Substitutions in an antibody Fv against 5-hydroxyisourate hydrolase

Target, 5-hydroxyisourate hydrolase: MSATLSSHILDTHLGKPAADVAVTLHRVQDNGVATLLAHGTTNSDGRVTPDAWQFDTAIDSTERQLNIGRYTVTFDTQSYFDAQQLTAFYPQVVIDFVVNDASHYHVPLLLSAHGYSTYRGS

Starting Fv, with heavy (HC) and light (LC) chains each numbered sequentially: VH: QVQLVQSGAEVKKPGASVKVSCKASGYTFADFFIHWVRQAPGQGLEWMGYILPMLNIIKYNEKFKGKATMTSDTSASTAYMELSSLRSDDTAVYYCARSELFEMFRFDYWGQGTTVTVSS VL: DIVMTQSPSTLSASVGDRVTITCKASQSIEKKVAWYQQKPGKAPKLLISDASTLQSGVPSRFSGSGSGTEFTLTISSLQPDDFATYFCQQTYINPTTFGQGTKLEIK

Modelled complex:
């Protein structure tokens, strides 16, 4: 059994979901090496749903899932701010988190040009 | 049964300040935006700003920067709005309203309103 | 700021009538419109979000439509409880803004 992951980006300055943001997911090994696991893009609601992740085909098929372990999710906020013709103080946001069981994980981002926040969602 | 209960009516003199409260029940207070909306006598609705209590994220409508100060007390499930340097044209009904995190401007529940009257 | 313009400002109608209230946005707001009902001395009550999504507990005689810059609220058969003031709101972008209101009066 493996966990599922979703994410959601709210632009707190505009009060809108942040669509078309590239998001990457890495597995962090015990030695600290990060290996690309999957990528996704936020939809018009600002979401990457559990079924929207595109797992890296270079990975063995039995490992193309969220097993127990440590992960990072990285948001390409540079492209988002570029599309708005804004200077990106945060060119990316990296959220480091742990999967302890086969439950659903939600890792959201509250984003503005000058600040961001995350919290453990459901 | 989501409910927002506001503090009672206030009568103030010009130059004073007033602090209006909005006590929430029936949901997890910290997880939702609280907005403040004013309605002057016989007029429409004006959005004043919001607070997200769990992260203390606050945004003011530019019209009310320096006039309004929004705070919250998560342990009491209560949001506050203080109006400073009151003038007669601050006379209005002030509402709090709730929205979900990702439906930021959909005000699904409202307080009953607090009438603030500013007169000399 | 996005200006929301309602028409008419006042509407007189009889029980059983079909009424339509319109709201125009100064720029495209996709479907990000909410409609509220307000009775004298009461807080606004949410009726419709996202132009057409009916809030739970709101009678089915209320409906909304529109996209882009023009939106309508329709009451298919007016009831005595429906005489109130109605506001549209753009929920698209900060700062959120409201129309000036439409007062629906008994004829």
């Amino acid at each position: 059994m493996s966990a599922t992951l979703s994410s959601h980006i709210l632009d707190t300055h505009l009060g809108k979901p942040a669509a078309d943001v590239a998001v990457t997911l890495h597995r962090v090994q015990d030695n600290g090496v990060a290996t690309l696991l999957a990528h996704g893009t936020t939809n018009s609601d600002g979401r990457v749903t559990p079924d929207a992740w595109q797992f890296d085909t270079a990975i063995d098929s039995t490992e193309r899932q969220l097993n127990i372990g440590r992960y990072t999710v990285t948001f390409d906020t540079q492209s988002y701010f570029d599309a708005q013709q804004l200077t990106a103080f945060y060119p990316q946001v990296v959220i480091d988190f742990v999967v302890n069981d086969a439950s659903h994980y939600h890792v959201p981002l509250l984003l503005s040009a000058h600040g961001y926040s995350t919290y453990r969602g459901s | 049964q989501v409910q927002l209960v506001q503090s009672g009516a206030e009568v103030k003199k010009p130059g004073a300040s007033v602090k209006v409260s909005c006590k929430a029940s029936g949901y997890t207070f910290a997880d939702f935006f609280i907005h403040w909306v004013r309605q002057a006598p016989g007029q429409g609705l004006e959005w004043m700003g919001y607070i997200l209590p769990m992260l203390n994220i606050i945004k003011y409508n530019e019209k009310f920067k320096g006039k309004a100060t929004m705070t919250s007390d998560t342990s009491a499930s209560t949001a506050y709005m203080e109006l400073s340097s009151l003038r007669s044209d601050d006379t209005a009904v002030y509402y709090c309203a709730r929205s979900e995190l990702f439906e930021m401007f959909r005000f699904d529940y409202w307080g009953q309103g607090t009438t603030v009257t500013v007169s000399s | 700021d996005i200006v929301m313009t309602q028409s008419p400002s006042t509407l007189s109608a009889s029980v059983g009538d079909r009424v339509t209230i319109t709201c125009k946005a100064s720029q495209s707001i996709e479907k990000k419109v909410a409609w509220y009902q307000q009775k004298p001395g009461k807080a606004p009550k949410l009726l419709i979000s996202d132009a057409s999504t009916l809030q739970s507990g709101v009678p089915s005689r209320f409906s909304g439509s529109g996209s882009g810059t023009e939106f309508t609220l329709t009451i298919s058969s007016l009831q005595p409880d429906d005489f109130a003031t109605y506001f549209c709101q753009q929920t698209y972008i900060n700062p959120t803004t409201f129309g000036q209101g439409t007062k629906l009066e008994i004829k």

Every structure and binding outcome below was computed, and none was measured.

1. Changing HC Leu101 to Phe, in CDR-H3, greatly weakened predicted binding. The leucine had rested against target Leu110 and Tyr119, whereas the candidate could not be placed reliably on the target. The ring may have been too bulky there, but no new contacts were available to confirm this. The starting Fv remained the parent sequence.

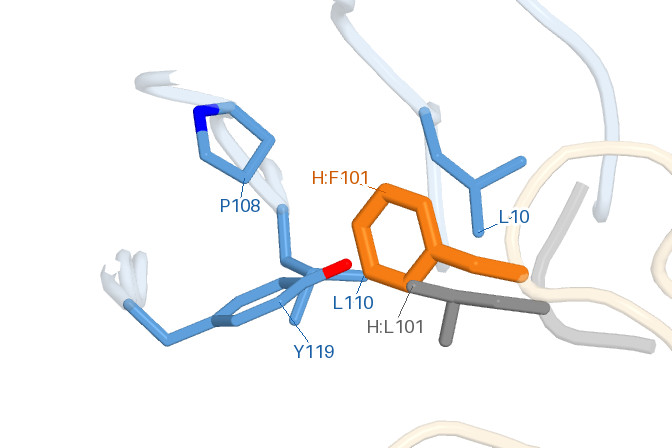
HC Leu101 to Phe near target Leu10, Pro108, Leu110 and Tyr119, with the old side chain gray, the new one orange and target residues blue. Each close-up shows one of several predicted models, with close polar atoms joined by dashes; the discussion ignores those that don't recur across predictions.

2. Here LC Tyr92 to Glu, in CDR-L3, was examined, and modelled binding was sharply diminished. The tyrosine had lain against target Lys16 and hydrogen bonded to it. Glutamate can pair with lysine, but no dependable complex emerged, suggesting that this parent sequence relied on the ring. The substitution was dropped.

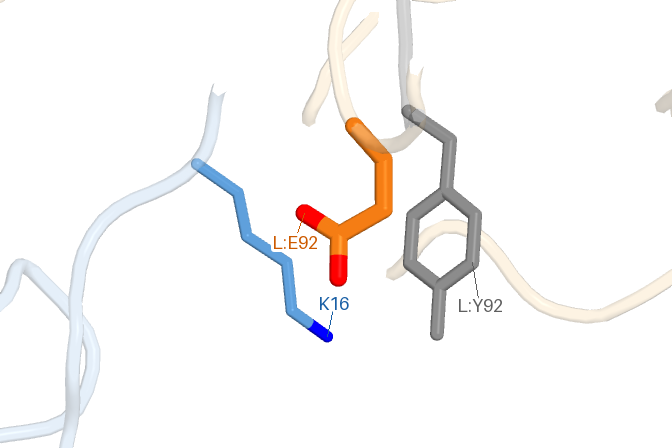
LC Tyr92 to Glu beside target Lys16.

3. The candidate combining HC Phe33 to Lys, in CDR-H1, with HC Leu101 to Phe behaved as a severely compromised binder in the prediction. HC Phe33 had covered target Leu10, an unpromising partner for a charge. The binding geometry was again uncertain, and since HC Phe101 alone had done similar harm, the lysine's effect could not be separated. Neither was kept.

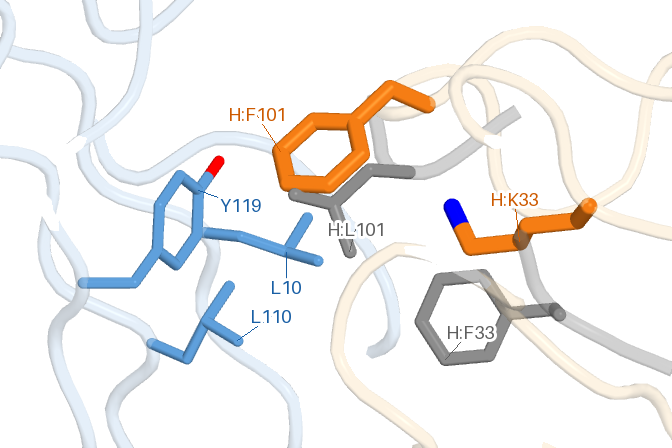
HC Phe33 to Lys and Leu101 to Phe, with target Leu10, Leu110 and Tyr119.

4. HC Leu101 to Ile probably improved binding, according to the model. Isoleucine retained the contact with target Tyr119 but not Leu110, while HC Phe102 newly reached target Ile9 and HC Met104 reached target Leu10. Branching closer to the backbone may have settled the rest of CDR-H3 against this nonpolar strand. The candidate became the parent sequence.

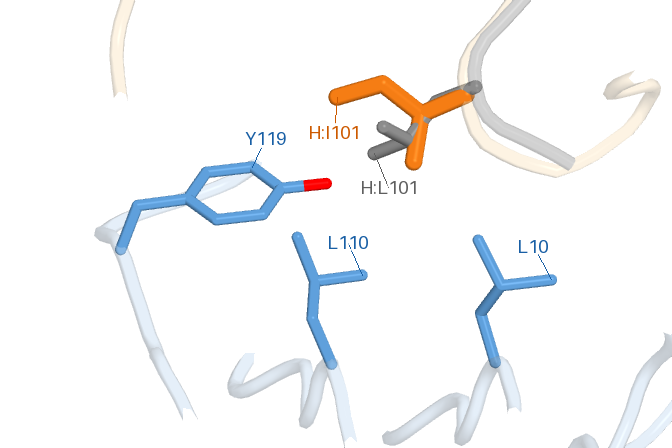
HC Leu101 to Ile among target Leu10, Leu110 and Tyr119.

5. With HC Leu55 to Phe, in CDR-H2, predicted binding went up relative to the parent sequence. Leucine had met only target Ser117, whereas phenylalanine spanned Leu110, Ser117 and Tyr119. The broader ring presumably buried more of this largely hydrophobic patch, and it was carried forward.

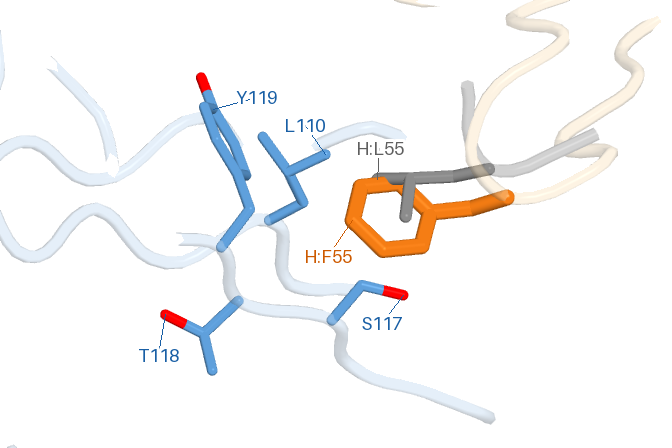
HC Leu55 to Phe facing target Leu110, Ser117, Thr118 and Tyr119.

6. The consequence of HC Ile101 to Val with HC Phe102 to Asn was much weaker computed binding. These CDR-H3 neighbors had covered target Tyr119 and the surface formed by His8, Ile9, Leu10 and Pro108, respectively. No trustworthy arrangement was found for the candidate. Shrinking both may have removed too much nonpolar surface, and the pair was discarded.

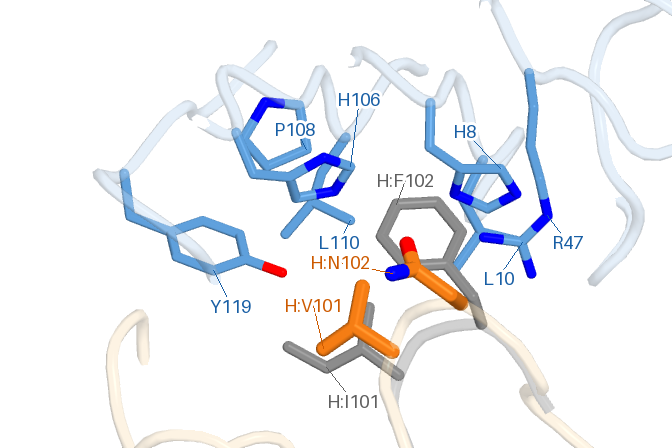
HC Ile101 to Val and Phe102 to Asn near target His8, Leu10, Pro108 and Tyr119.

7. HC Phe102 to Ser and HC Phe105 to Leu, both in CDR-H3, were examined together, and predicted binding was enhanced. The serine only grazed target His8, Leu10 and Arg47, and the leucine merely brushed target Gly15, where the ring had rested. HC Ile57 gained contacts with target Thr12 and Leu110, while HC Phe33 left target Leu10 and LC Tyr92 no longer lay against target Lys16. These mixed changes did not readily explain the gain. Both substitutions entered the parent sequence.

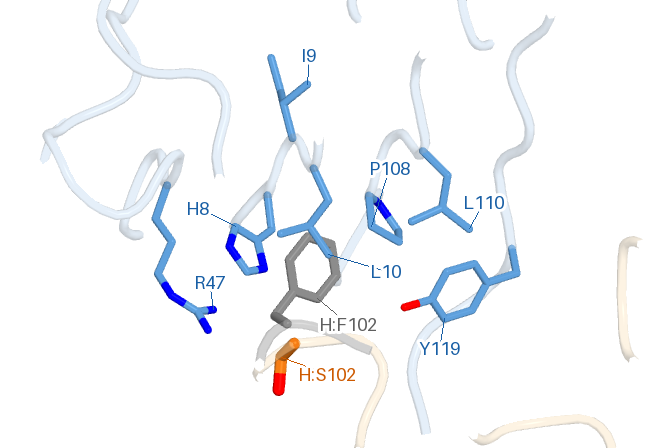
HC Phe102 to Ser near target His8, Ile9, Leu10, Arg47 and Pro108.

8. The candidate carrying HC Tyr50 to Thr, HC Phe55 to Leu, HC Ile101 to Lys and LC Ile93 to Met was modelled as a poorer binder. In CDR-H2, Thr50 lacked the tyrosine's hydrogen bond to the target Thr12 backbone, and Leu55 touched only target Ser117. HC Lys101 still met target Tyr119, and LC Met93 kept target Leu14 but lost Lys16. HC Phe33 and LC Tyr92 recovered their packing. Losing the ring at HC position 55 plausibly contributed, given candidate 5, and the set was not retained.

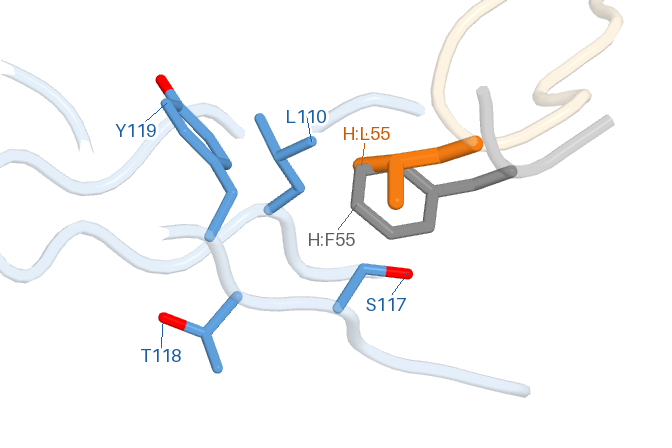
HC Phe55 to Leu facing target Leu110, Ser117, Thr118 and Tyr119.

9. Together, HC Tyr50 to Asn, HC Lys59 to Thr, HC Ser102 to Lys and LC Ile93 to Trp were predicted to impair binding. HC Asn50 lost the bond to the target Thr12 backbone, which HC Thr59 took up in place of the lysine's bond to target His13. LC Trp93 kept target Lys16 but lost Leu14. HC Lys102 lay against target Arg47 and His106, bonding to the arginine through its backbone but bringing two positive charges close. That repulsion may have offset a new salt bridge from HC Glu103 to the same arginine, although no single cause was isolated. The parent sequence stood.

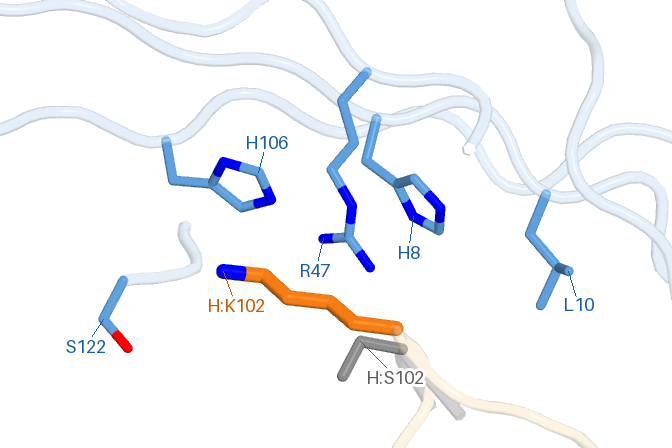
HC Ser102 to Lys near target His8, Leu10, Arg47 and His106.

10. With HC Tyr50 to Thr, HC Ser99 to Ala, HC Ser102 to Phe and LC Asn94 to Leu, computed binding rose above that of the parent sequence. The restored ring covered target His8, Ile9, Leu10, Pro108 and Leu110. In CDR-L3, Leu94 gave up a hydrogen bond to the target His13 backbone, kept the backbone pairing and contact with target Leu14, and added Gly15. HC Thr50 and Ala99 made no lasting target contact. HC Phe33 and LC Tyr92 regained their packing, while HC Ile57 left target Leu110. Greater nonpolar burial was a likely reason for the gain, and all four were carried forward as a set.

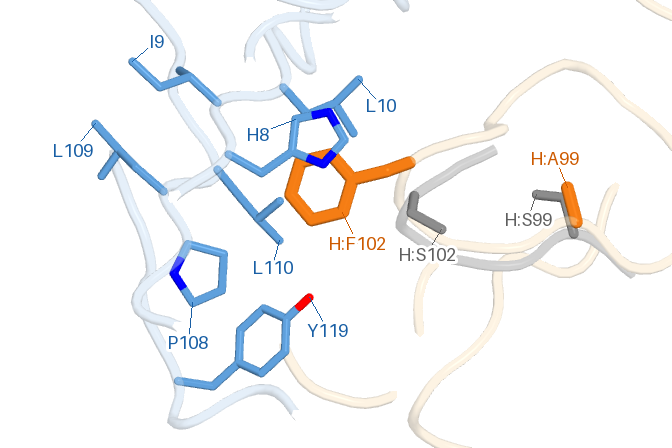
HC Ser102 to Phe and Ser99 to Ala, with target His8, Ile9, Leu10, Pro108 and Leu110.

11. The consequence of HC Leu105 to Tyr with LC Ile93 to Leu was weaker predicted binding. The tyrosine rested on target Gly15 and hydrogen bonded to its backbone, and LC Lys32 formed a salt bridge with target Asp45. However, LC Leu93 only skimmed target Leu14 and Gly15, where isoleucine had fitted against Leu14 and Lys16. HC Ile57 and Met104 also lost target Thr12 and Leu10, respectively. The polar gains apparently did not repay the lost packing, and neither substitution was kept.

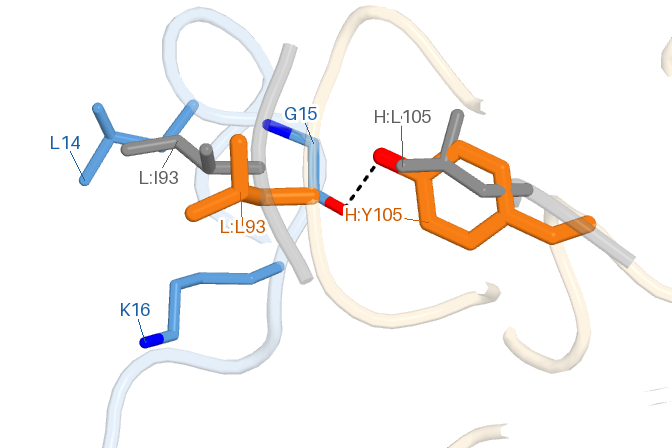
HC Leu105 to Tyr and LC Ile93 to Leu around target Leu14, Gly15 and Lys16.

12. Here HC Phe55 to Ile was examined, and modelled binding was diminished. Isoleucine held target Leu110 but lost Ser117 and Tyr119. Hydrophobicity alone seemed insufficient without the ring's reach, so phenylalanine stayed.

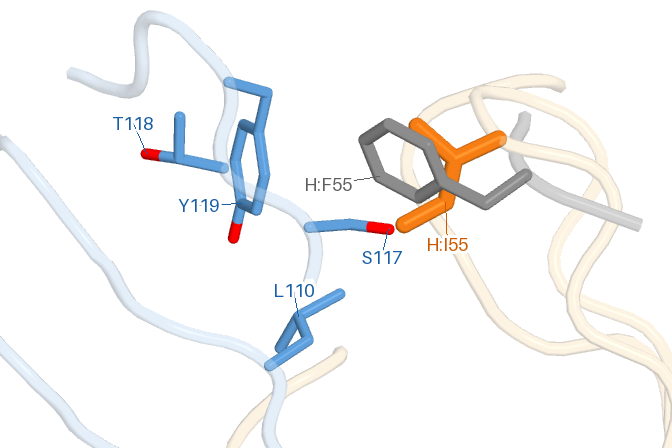
HC Phe55 to Ile facing target Leu110, Ser117, Thr118 and Tyr119.

13. The candidate with HC Phe55 to Lys behaved as a compromised binder in the prediction. Lysine ran along target Ser117 and Tyr119 and hydrogen bonded to the Thr118 backbone, but missed Leu110. Like leucine and isoleucine, it covered only part of the patch, which likely accounted for the loss. It was not adopted.

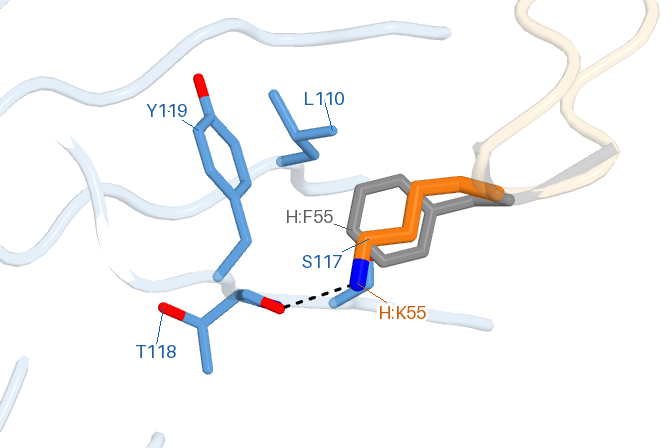
HC Phe55 to Lys facing target Leu110, Ser117, Thr118 and Tyr119.

14. LC Tyr92 to Glu, tried on the current parent sequence, made essentially no difference to expected binding. A salt bridge to target Lys16 replaced the tyrosine's hydrogen bond and packing. The contrast with candidate 2 suggested that an interface better supported elsewhere could tolerate the exchange. Tyrosine was retained.

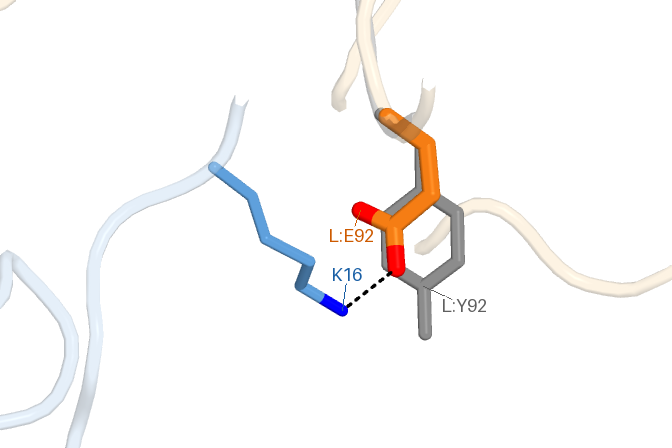
LC Tyr92 to Glu beside target Lys16.

15. With HC Phe102 to Asn, predicted binding fell below that of the parent sequence. Asparagine touched and hydrogen bonded to target His8 but abandoned Ile9, Leu10, Pro108 and Leu110. New salt bridges, from HC Glu103 to target Arg47 and LC Lys32 to target Asp45, apparently did not compensate. Serine had been accepted here in candidate 7, but with a second substitution and different surroundings, so the ring's value may have depended on context. Phenylalanine stayed.

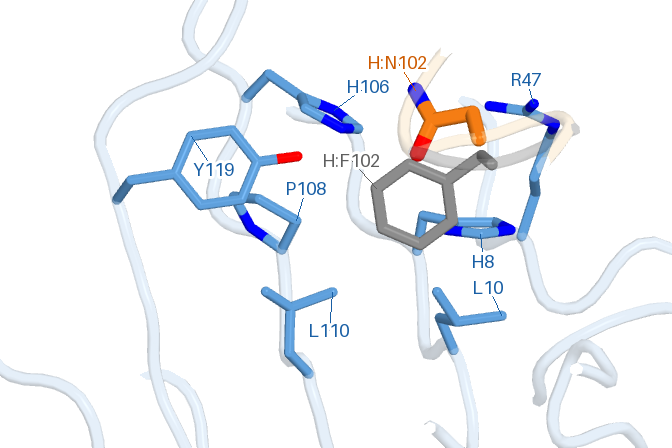
HC Phe102 to Asn near target His8, Leu10, Arg47, Pro108 and Leu110.

Candidate 10 was the best overall, with a confidently modelled interface and far better predicted binding than the start. It carried HC Tyr50 to Thr, Leu55 to Phe, Ser99 to Ala, Leu101 to Ile and Phe105 to Leu, together with LC Asn94 to Leu.

Final sequence: VH: QVQLVQSGAEVKKPGASVKVSCKASGYTFADFFIHWVRQAPGQGLEWMGTILPMFNIIKYNEKFKGKATMTSDTSASTAYMELSSLRSDDTAVYYCARAEIFEMLRFDYWGQGTTVTVSS VL: DIVMTQSPSTLSASVGDRVTITCKASQSIEKKVAWYQQKPGKAPKLLISDASTLQSGVPSRFSGSGSGTEFTLTISSLQPDDFATYFCQQTYILPTTFGQGTKLEIK

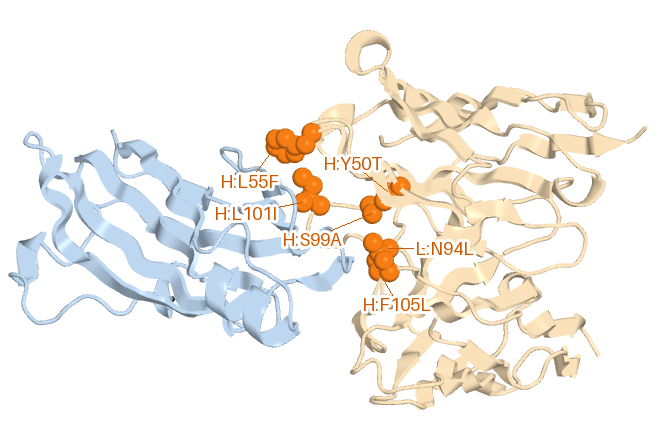
The final complex, with the target pale blue, the binder pale orange and side chains that differ from the start as orange spheres.

The predictions favored well-fitted nonpolar side chains across three parts of the target. The patch of Leu110, Ser117 and Tyr119 was best served by an aromatic HC Phe55 and a compact, branched HC Ile101, with HC Met54 alongside. The target strand from His8 to Leu10 was covered by HC Phe102, supported at Leu10 by HC Phe33 and Met104. The target stretch from Thr12 to Lys16 took HC Ile57 and Lys59, aliphatic LC Ile93 and Leu94, a backbone hydrogen bond at Leu14, and LC Tyr92 as a partner for Lys16.

The predictions disfavored phenylalanine at HC position 101, the nonaromatic side chains tried at HC position 55, and asparagine at HC position 102. Glutamate at LC position 92 was tolerated only in the improved background. Added hydrogen bonds and salt bridges generally did not make up for lost hydrophobic coverage.